User: The target is mevalonate kinase from Lactobacillus crispatus.

Target sequence: MKSSYLAHGKVIIIGEHSVVYGYDALAMPIKALHIKTTVESASQMWMDTARYHGPLFEAPAEYDGLKYVVKHMQKKAGNNHPLKITYTGEIPMERGFGSSATVALGTTKAMNQFFQLNMTEKEIMTVTNHAEMINHGKASGLDAATVNSDYLSFFNKKMGPKILQTKLGATLLIMDTGQLGNTKEAFF

Starting minibinder: DKEVEAKIKLISFINGVPIFLVDEDDDVSEEAIIAVARKKAEAFLKRQGLADLKIERIIYVTDDNYSQ

Folding the sequences together gives this model.
């Protein structure tokens, strides 16, 4: 049995990180950037990403958010049978495209399907945001909300992220560069 | 060309990623818009002293592919 989920990335188009003051930001989902998470039964707990192939719970610390999701979802299901979790696709890392939130959401959703847990969107987002707290030490919720949406997301620190039921109404060109890192070596 | 060039404006440089707004025109092909935007992005990066940053991918986003 296999379950999979295709999750997409995001970009912030207005509002740089004003972390302390949390002033407004506008984020947009980017479906052209995506990662497919596949969950299947296995003989041992295993994880396959572009950069790691091995026992899931022995993966480097950069995967600790995903390890949390897996442990949480297995406990919720009451089922510790070994799984292989595979991530395919690519989102450039460290460019604000939301790769961390994308894979956290994708893992939660794929495992929710695999175990037939029928979790609410609120429960799914709680798990996803907790994984982001592990990865970043804080989580505004904007990335997780945006990667789980077909619509623009507005962020205000007082109220948190809000999904705007509106389309962009414009054409954008996003120039994916190798800024701050070597090209292609910083994919998920 | 110059008419196409005027319809493409840099609106953001967040996280080292240039983002252009396109003043939409049904008479201009996607290919032509992308070609002009690449040249503008390269010129911009050169002026910023970042000529060694290579544009690896250009994502063309409209309401149609954004919502689907």
């Amino acid at each position: 049995m296999k379950s999979s989920y295709l999750a997409h990335g995001k970009v912030i188009i207005i509002g740089e990180h004003s972390v302390v003051y949390g002033y407004d930001a506008l984020a947009m989902p980017i479906k052209a950037l995506h990662i497919k998470t596949t969950v299947e039964s296995a003989s041992q707990m295993w994880m396959d990403t572009a950069r790691y192939h091995g026992p899931l719970f022995e993966a480097p610390a950069e995967y600790d958010g995903l390890k949390y999701v897996v442990k949480h979802m297995q406990k919720k299901a009451g089922n510790n049978h070994p799984l292989k979790i595979t991530y395919t696709g690519e989102i450039p890392m460290e460019r604000g495209f939301g790769s961390s939130a994308t894979v956290a959401l994708g893992t939660t959703k794929a495992m929710n399907q695999f175990f037939q847990l029928n979790m609410t969107e609120k429960e799914i987002m709680t798990v996803t945001n907790h994984a982001e707290m592990i990865n970043h030490g804080k989580a505004s919720g904007l990335d997780a909300a945006t990667v789980n949406s077909d619509y623009l997301s507005f962020f205000n620190k007082k109220m948190g992220p809000k999904i705007l039921q509106t389309k962009l109404g414009a054409t954008l060109l996003i120039m994916d560069t190798g800024q701050l890192g070597n090209t292609k070596e910083a994919f998920f | 060309d110059k008419e196409v060039e005027a319809k493409i404006k840099l609106i953001s440089f967040i996280n080292g990623v240039p983002i252009f707004l396109v003043d939409e025109d049904d008479d201009v092909s996607e290919e032509a818009i992308i070609a002009v935007a690449r040249k503008k992005a390269e010129a911009f990066l050169k002026r910023q002293g970042l000529a060694d940053l290579k544009i690896e991918r250009i994502i063309y986003v409209t309401d149609d592919n954004y919502s689907q």

Advisor: All structures and binding effects here are computed; no binder has been made or tested.

User: What do I19R and Y66K do? The binder's strand residue Ile19 touches target Leu172 and Ile174, while its helical Tyr66 contacts target Met28, Pro29, Tyr151, Leu152 and Lys167.

Advisor: They are predicted to impair binding severely against the starting design, our reference. No reliable pose emerges. Charges on largely nonpolar patches are probably costly, though either mutation could be responsible.

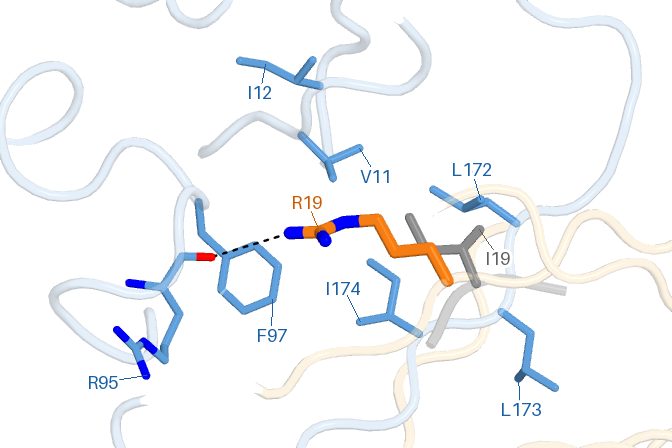
I19R near target Leu172 and Ile174, with the old side chain gray, the new orange and target residues blue. These views use one predicted model apiece and draw its polar contacts as dashes; some don't hold up in repeat predictions, and the text doesn't count them.

User: And A41G with I55R? The binder's helical Ala41 and loop Ile55 both touch target Met175.

Advisor: The modelled interface deteriorates sharply, with no dependable placement. Both mutations may remove nonpolar cover from that methionine.

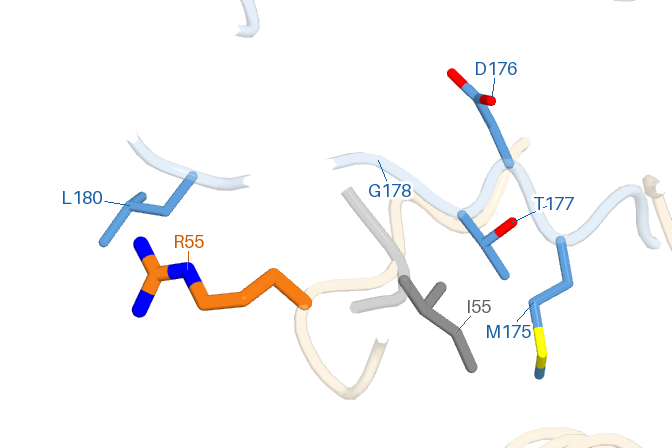
I55R near target Met175 and Asp176.

User: What about F20V and L53G? Binder Phe20 pairs its backbone with target Leu173 and touches Met175; binder Leu53 meets target Gln179.

Advisor: This variant is expected to be a much weaker binder, and its pose is uncertain. Shrinking two hydrophobic side chains may leave too little packing.

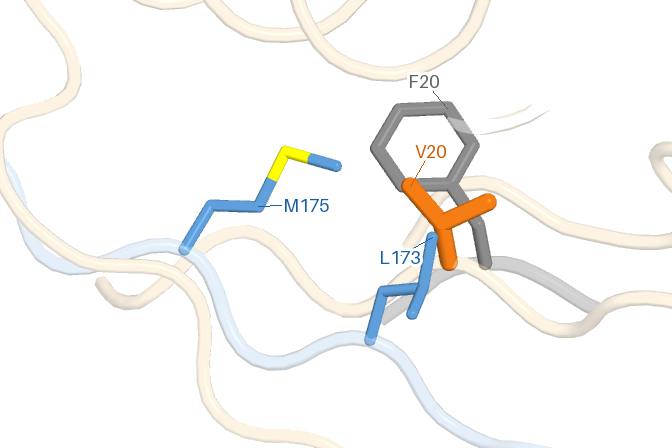
F20V beside target Leu173 and Met175.

User: Binder Ser67, in the last helix, grazes target Lys31, Asp150 and Lys167. How does S67D fare?

Advisor: It is about level with the reference by the score. The aspartate finds no lasting contact, suggesting a peripheral position.

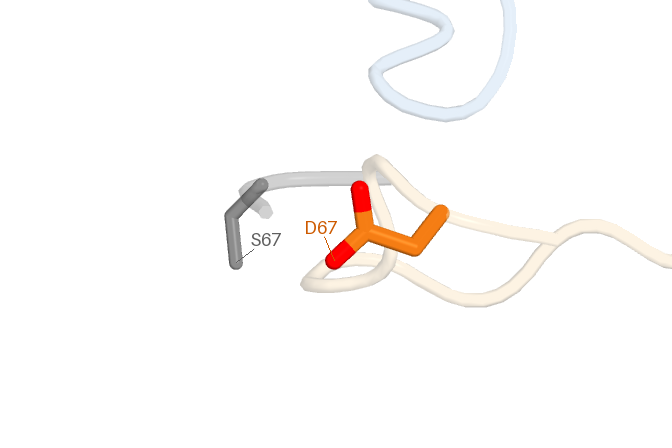
S67D, with the old binder laid onto the new pose and no target residue close enough to draw.

User: What if F20H, beside target Met175, comes with E24V? The binder's loop residue Glu24 hydrogen-bonds to target Thr171.

Advisor: The pair is expected to reduce affinity greatly. No convincing complex forms, perhaps because histidine suits nonpolar packing poorly and valine cannot make that side-chain hydrogen bond.

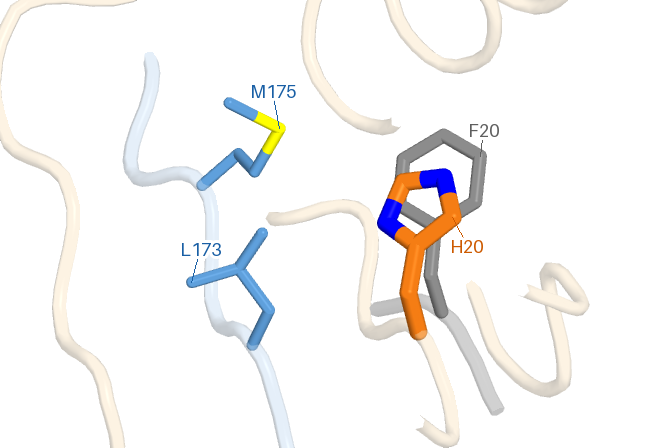
F20H beside target Leu173 and Met175.

User: And I11V with Y60F? On the binder's strands, Ile11 brushes target Leu172, and Tyr60 lies against target Thr171 and Leu173.

Advisor: The variant is inferior by the score. Binder Val11 has no stable contact, while Phe60 keeps both neighbors. These small differences don't clearly explain the drop.

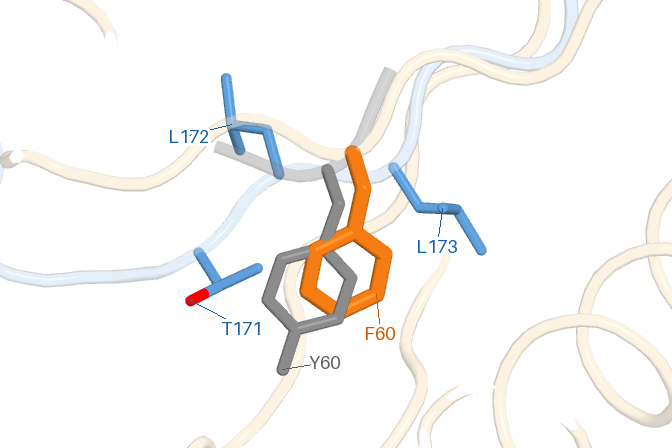
Y60F beside target Thr171 and Leu173.

User: How about F20V with Y66Q, replacing the binder's rings at target Met175 and around target Met28 and Pro29?

Advisor: Together they are predicted to impair binding. Binder Val20 keeps its contacts, and Gln66 hydrogen-bonds to the backbone of target Pro29 and Lys31. However, binder Val22 stops packing against target Thr171 and Leu173, so a loosened strand may be the cost.

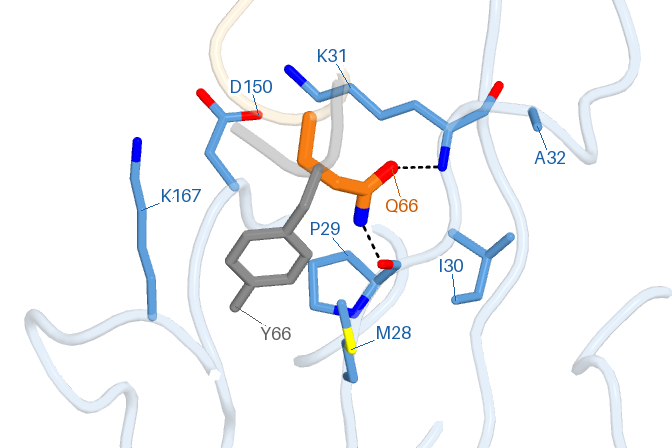
Y66Q near target Met28, Pro29 and Lys31.

User: The binder's helical Ala37 only skims target Leu173 and Met175. What does A37I do?

Advisor: The modelled interface deteriorates badly, leaving no trustworthy pose. There is probably no room for a bulky, branched side chain.

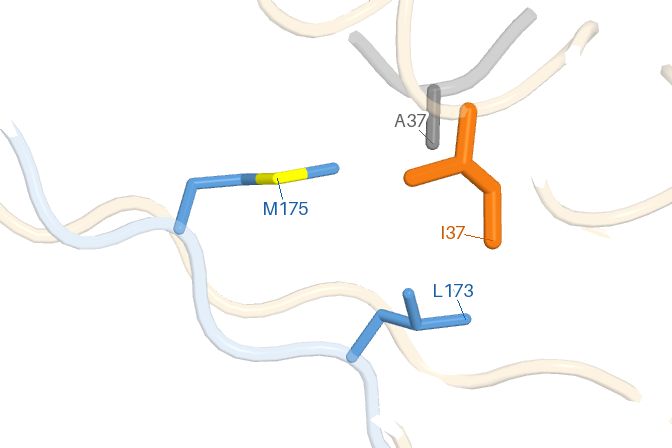
A37I near target Leu173 and Met175.

User: And A37G at that site, with I59L? The binder's strand residue Ile59 touches target Ile30 and Leu33 and pairs with Ile174's backbone.

Advisor: This variant is expected to be a stronger binder and becomes the reference. Binder Leu59 keeps target Leu33 and the backbone bond but loses Ile30. Gly37 still makes only glancing contact, while binder Ile33 gains target Leu173. Glycine may let the helix settle closer, but neither mutation is isolated.

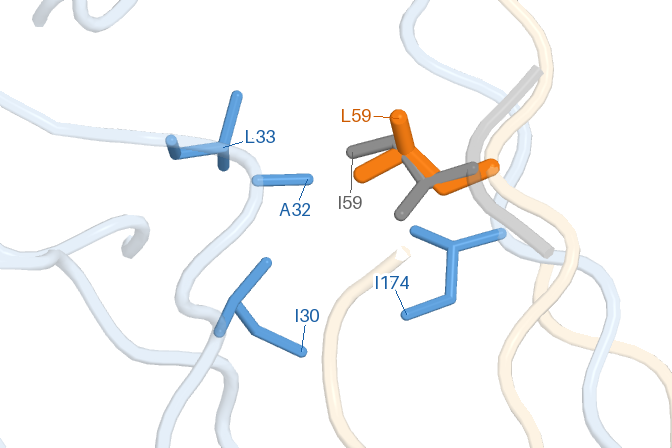
I59L among target Ile30, Leu33 and Ile174.

User: Binder Asn15, in a loop, rests against target Arg95. What happens with N15P?

Advisor: It is far inferior by the score. The proline holds no lasting contact, and neighboring binder Ile14 loses target Ile12. Its rigid backbone may distort the turn.

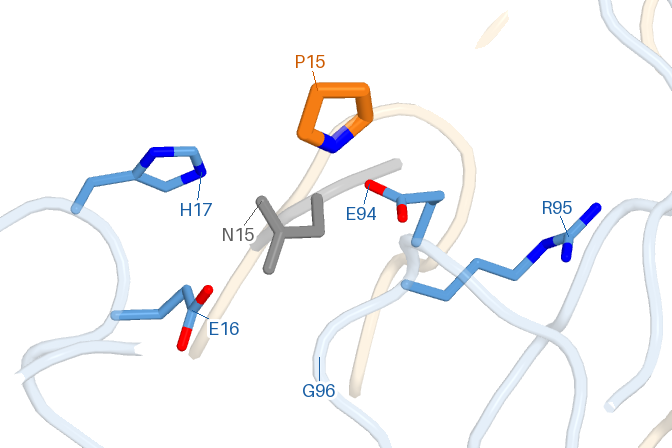
N15P near target Glu94, Arg95 and Gly96.

User: What about E56K? The binder's strand residue Glu56 pairs its backbone with target Asp176.

Advisor: Predicted affinity is essentially unchanged, so the reference stays. The lysine keeps that bond, touches target Thr177 and Gly178, and forms a salt bridge with Glu185. Water may compete with the charge pair, limiting its value.

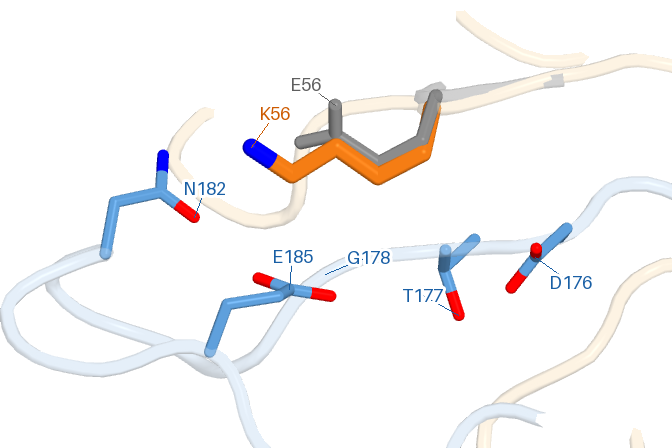
E56K near target Asp176, Thr177 and Glu185.

User: And S12I with Y60M? Binder Ser12 grazes target Ile12 and Ile13; binder Tyr60 covers target Thr171 and Leu173.

Advisor: They are expected to reduce affinity. Binder Met60 keeps both contacts, but the pose shifts: the binder's first strand now pairs with target Thr171, and its Pro18 loses the backbone bond to target Met175. The new strand arrangement may fit less well.

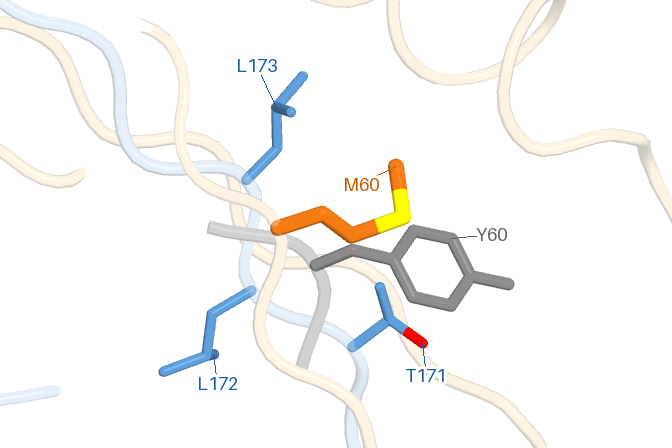
Y60M beside target Thr171 and Leu173.

User: What of N15L, at target Arg95, with V22Y? Binder Val22 pairs with target Thr171 and packs against it and Leu173.

Advisor: The modelled interface deteriorates. Binder Leu15 leaves target Arg95, Tyr22 keeps only its backbone bond, and Glu24 loses target Thr171. The tyrosine may be too large, although the loop change could also matter.

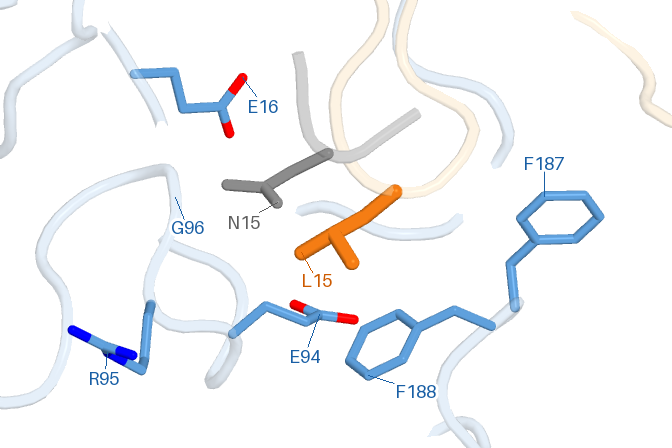
N15L near target Arg95 and Gly96.

User: What does Y66Q do alone? Binder Tyr66 currently touches target Met28, Pro29, Leu152 and Lys167.

Advisor: It is predicted to improve binding and is carried forward. The glutamine hydrogen-bonds to the backbone of target Pro29 and Lys31 and packs against Ile30 and Lys31. An amide apparently suits this loop's available backbone groups. That points to F20V in the earlier pairing, though the reference differed then.

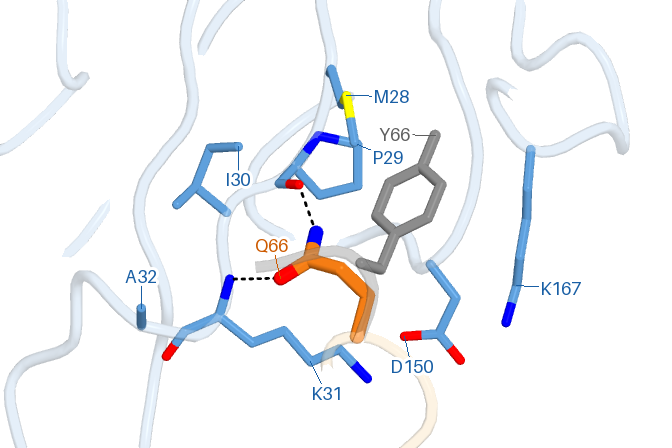
Y66Q near target Pro29, Ile30 and Lys31.

User: And P18F with I19L? Binder Pro18 pairs with and touches target Met175; binder Ile19 contacts target Val11, Leu172 and Ile174.

Advisor: The pair is expected to enhance affinity, giving a new reference. Binder Phe18 keeps target Met175 and adds Thr177, while Leu19 retains target Val11 and Ile174. Binder Gly16 gains backbone pairing with target Thr177. Replacing proline may regularize the strand, though the credit cannot be divided.

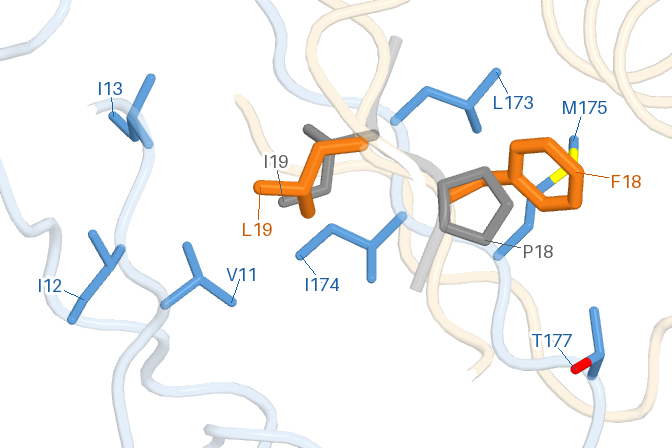
P18F and I19L near target Val11, Ile174, Met175 and Thr177.

User: How about F18W with T62H? Binder Phe18 covers target Met175 and Thr177, and its loop residue Thr62 touches target Thr171.

Advisor: This is expected to be a far weaker binder. Binder His62 hydrogen-bonds to target Thr171, but Trp18 loses target Thr177, and Gln66 loses its bonds to target Pro29 and Lys31. Either larger side chain might disturb the fit.

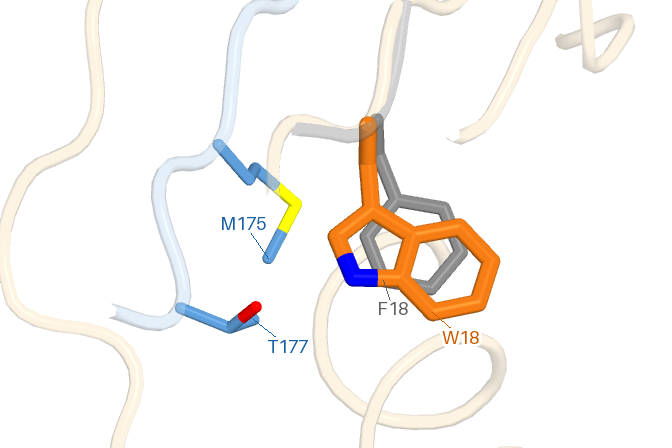
F18W beside target Met175 and Thr177.

User: What about E56K with I58T? Binder Glu56 pairs with target Asp176, and Ile58, on the same strand, touches target Met175.

Advisor: The variant is superior by the score and becomes the reference. Binder Lys56 bridges to target Glu185, Thr58 keeps target Met175, and Arg57 trades a salt bridge with target Glu90 for one with Asp176, despite nearing Arg95. E56K alone was neutral earlier, so the gain may depend on the threonine or the changed background.

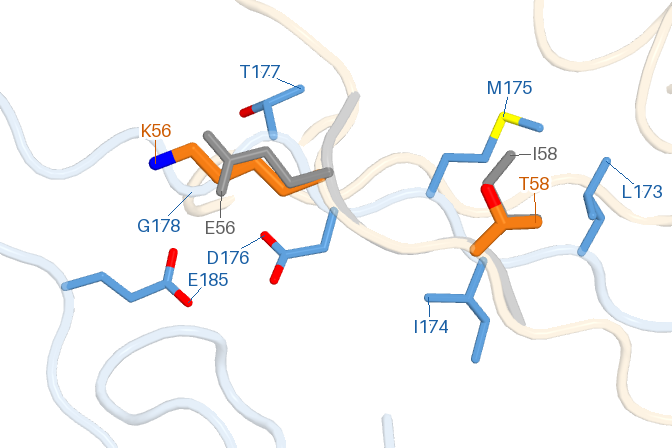
E56K and I58T near target Met175, Asp176 and Glu185.

User: And F13Q with Y60D? Binder Phe13 brushes target Thr177, and binder Tyr60 lies against target Thr171.

Advisor: They are predicted to impair binding drastically, with no credible pose. Replacing two aromatic rings with polar groups may undermine the binder's fold as well as its packing.

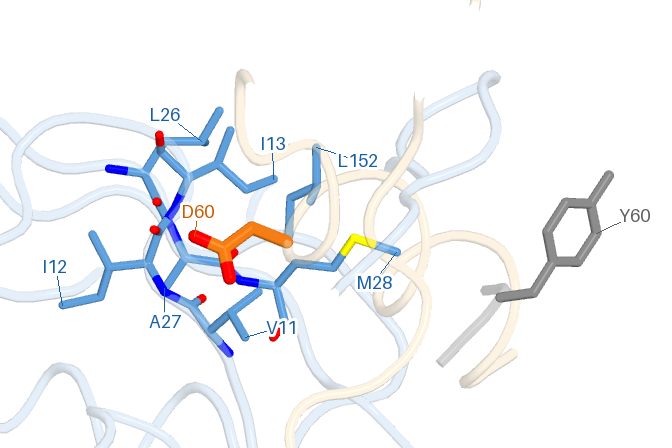
Y60D, with the variant laid onto the earlier design's pose, near target Val11, Ile12 and Met28.

User: Which design is best overall?

Advisor: The reference carrying P18F, I19L, A37G, E56K, I58T, I59L and Y66Q. It is expected to be a much stronger binder than the start, with a confidently modelled interface.

Final sequence: DKEVEAKIKLISFINGVFLFLVDEDDDVSEEAIIAVGRKKAEAFLKRQGLADLKIKRTLYVTDDNQSQ

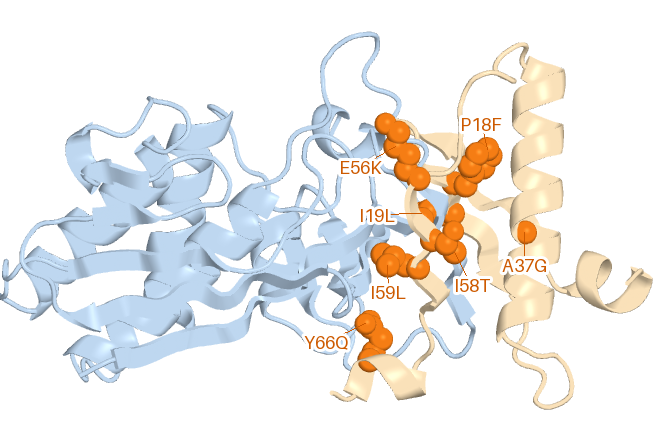
The final complex, with the target pale blue, the binder pale orange and side chains that differ from the start as orange spheres.

User: What does this target want from a binder?

Advisor: The predictions favor two binder strands flanking the target's stretch from Thr171 to Thr177. Binder positions 16, 18, 20 and 22 make backbone hydrogen bonds on one side, and 56, 57, 59 and 61 on the other.

Around target Leu173, Ile174 and Met175, they favor nonpolar binder side chains: phenylalanine at 18 and 20, leucine at 19 and 59, and isoleucine at 55, with threonine accepted at 58. Binder position 37 should stay tiny.

At the edges, they favor binder Gln66 for the target backbone at Pro29 and Lys31, and Asn15 beside target Arg95. Binder Lys56 and Arg57 complement target Glu185 and Asp176, though the added salt bridge alone brings no predicted gain.

The clearest things to avoid are proline at binder position 15 and bulk at 37. Paired mutations also caution against charges at 19, 55 or 60, larger residues at 18, 22 or 62, and replacing Phe20 or Tyr60, although none of those effects is isolated.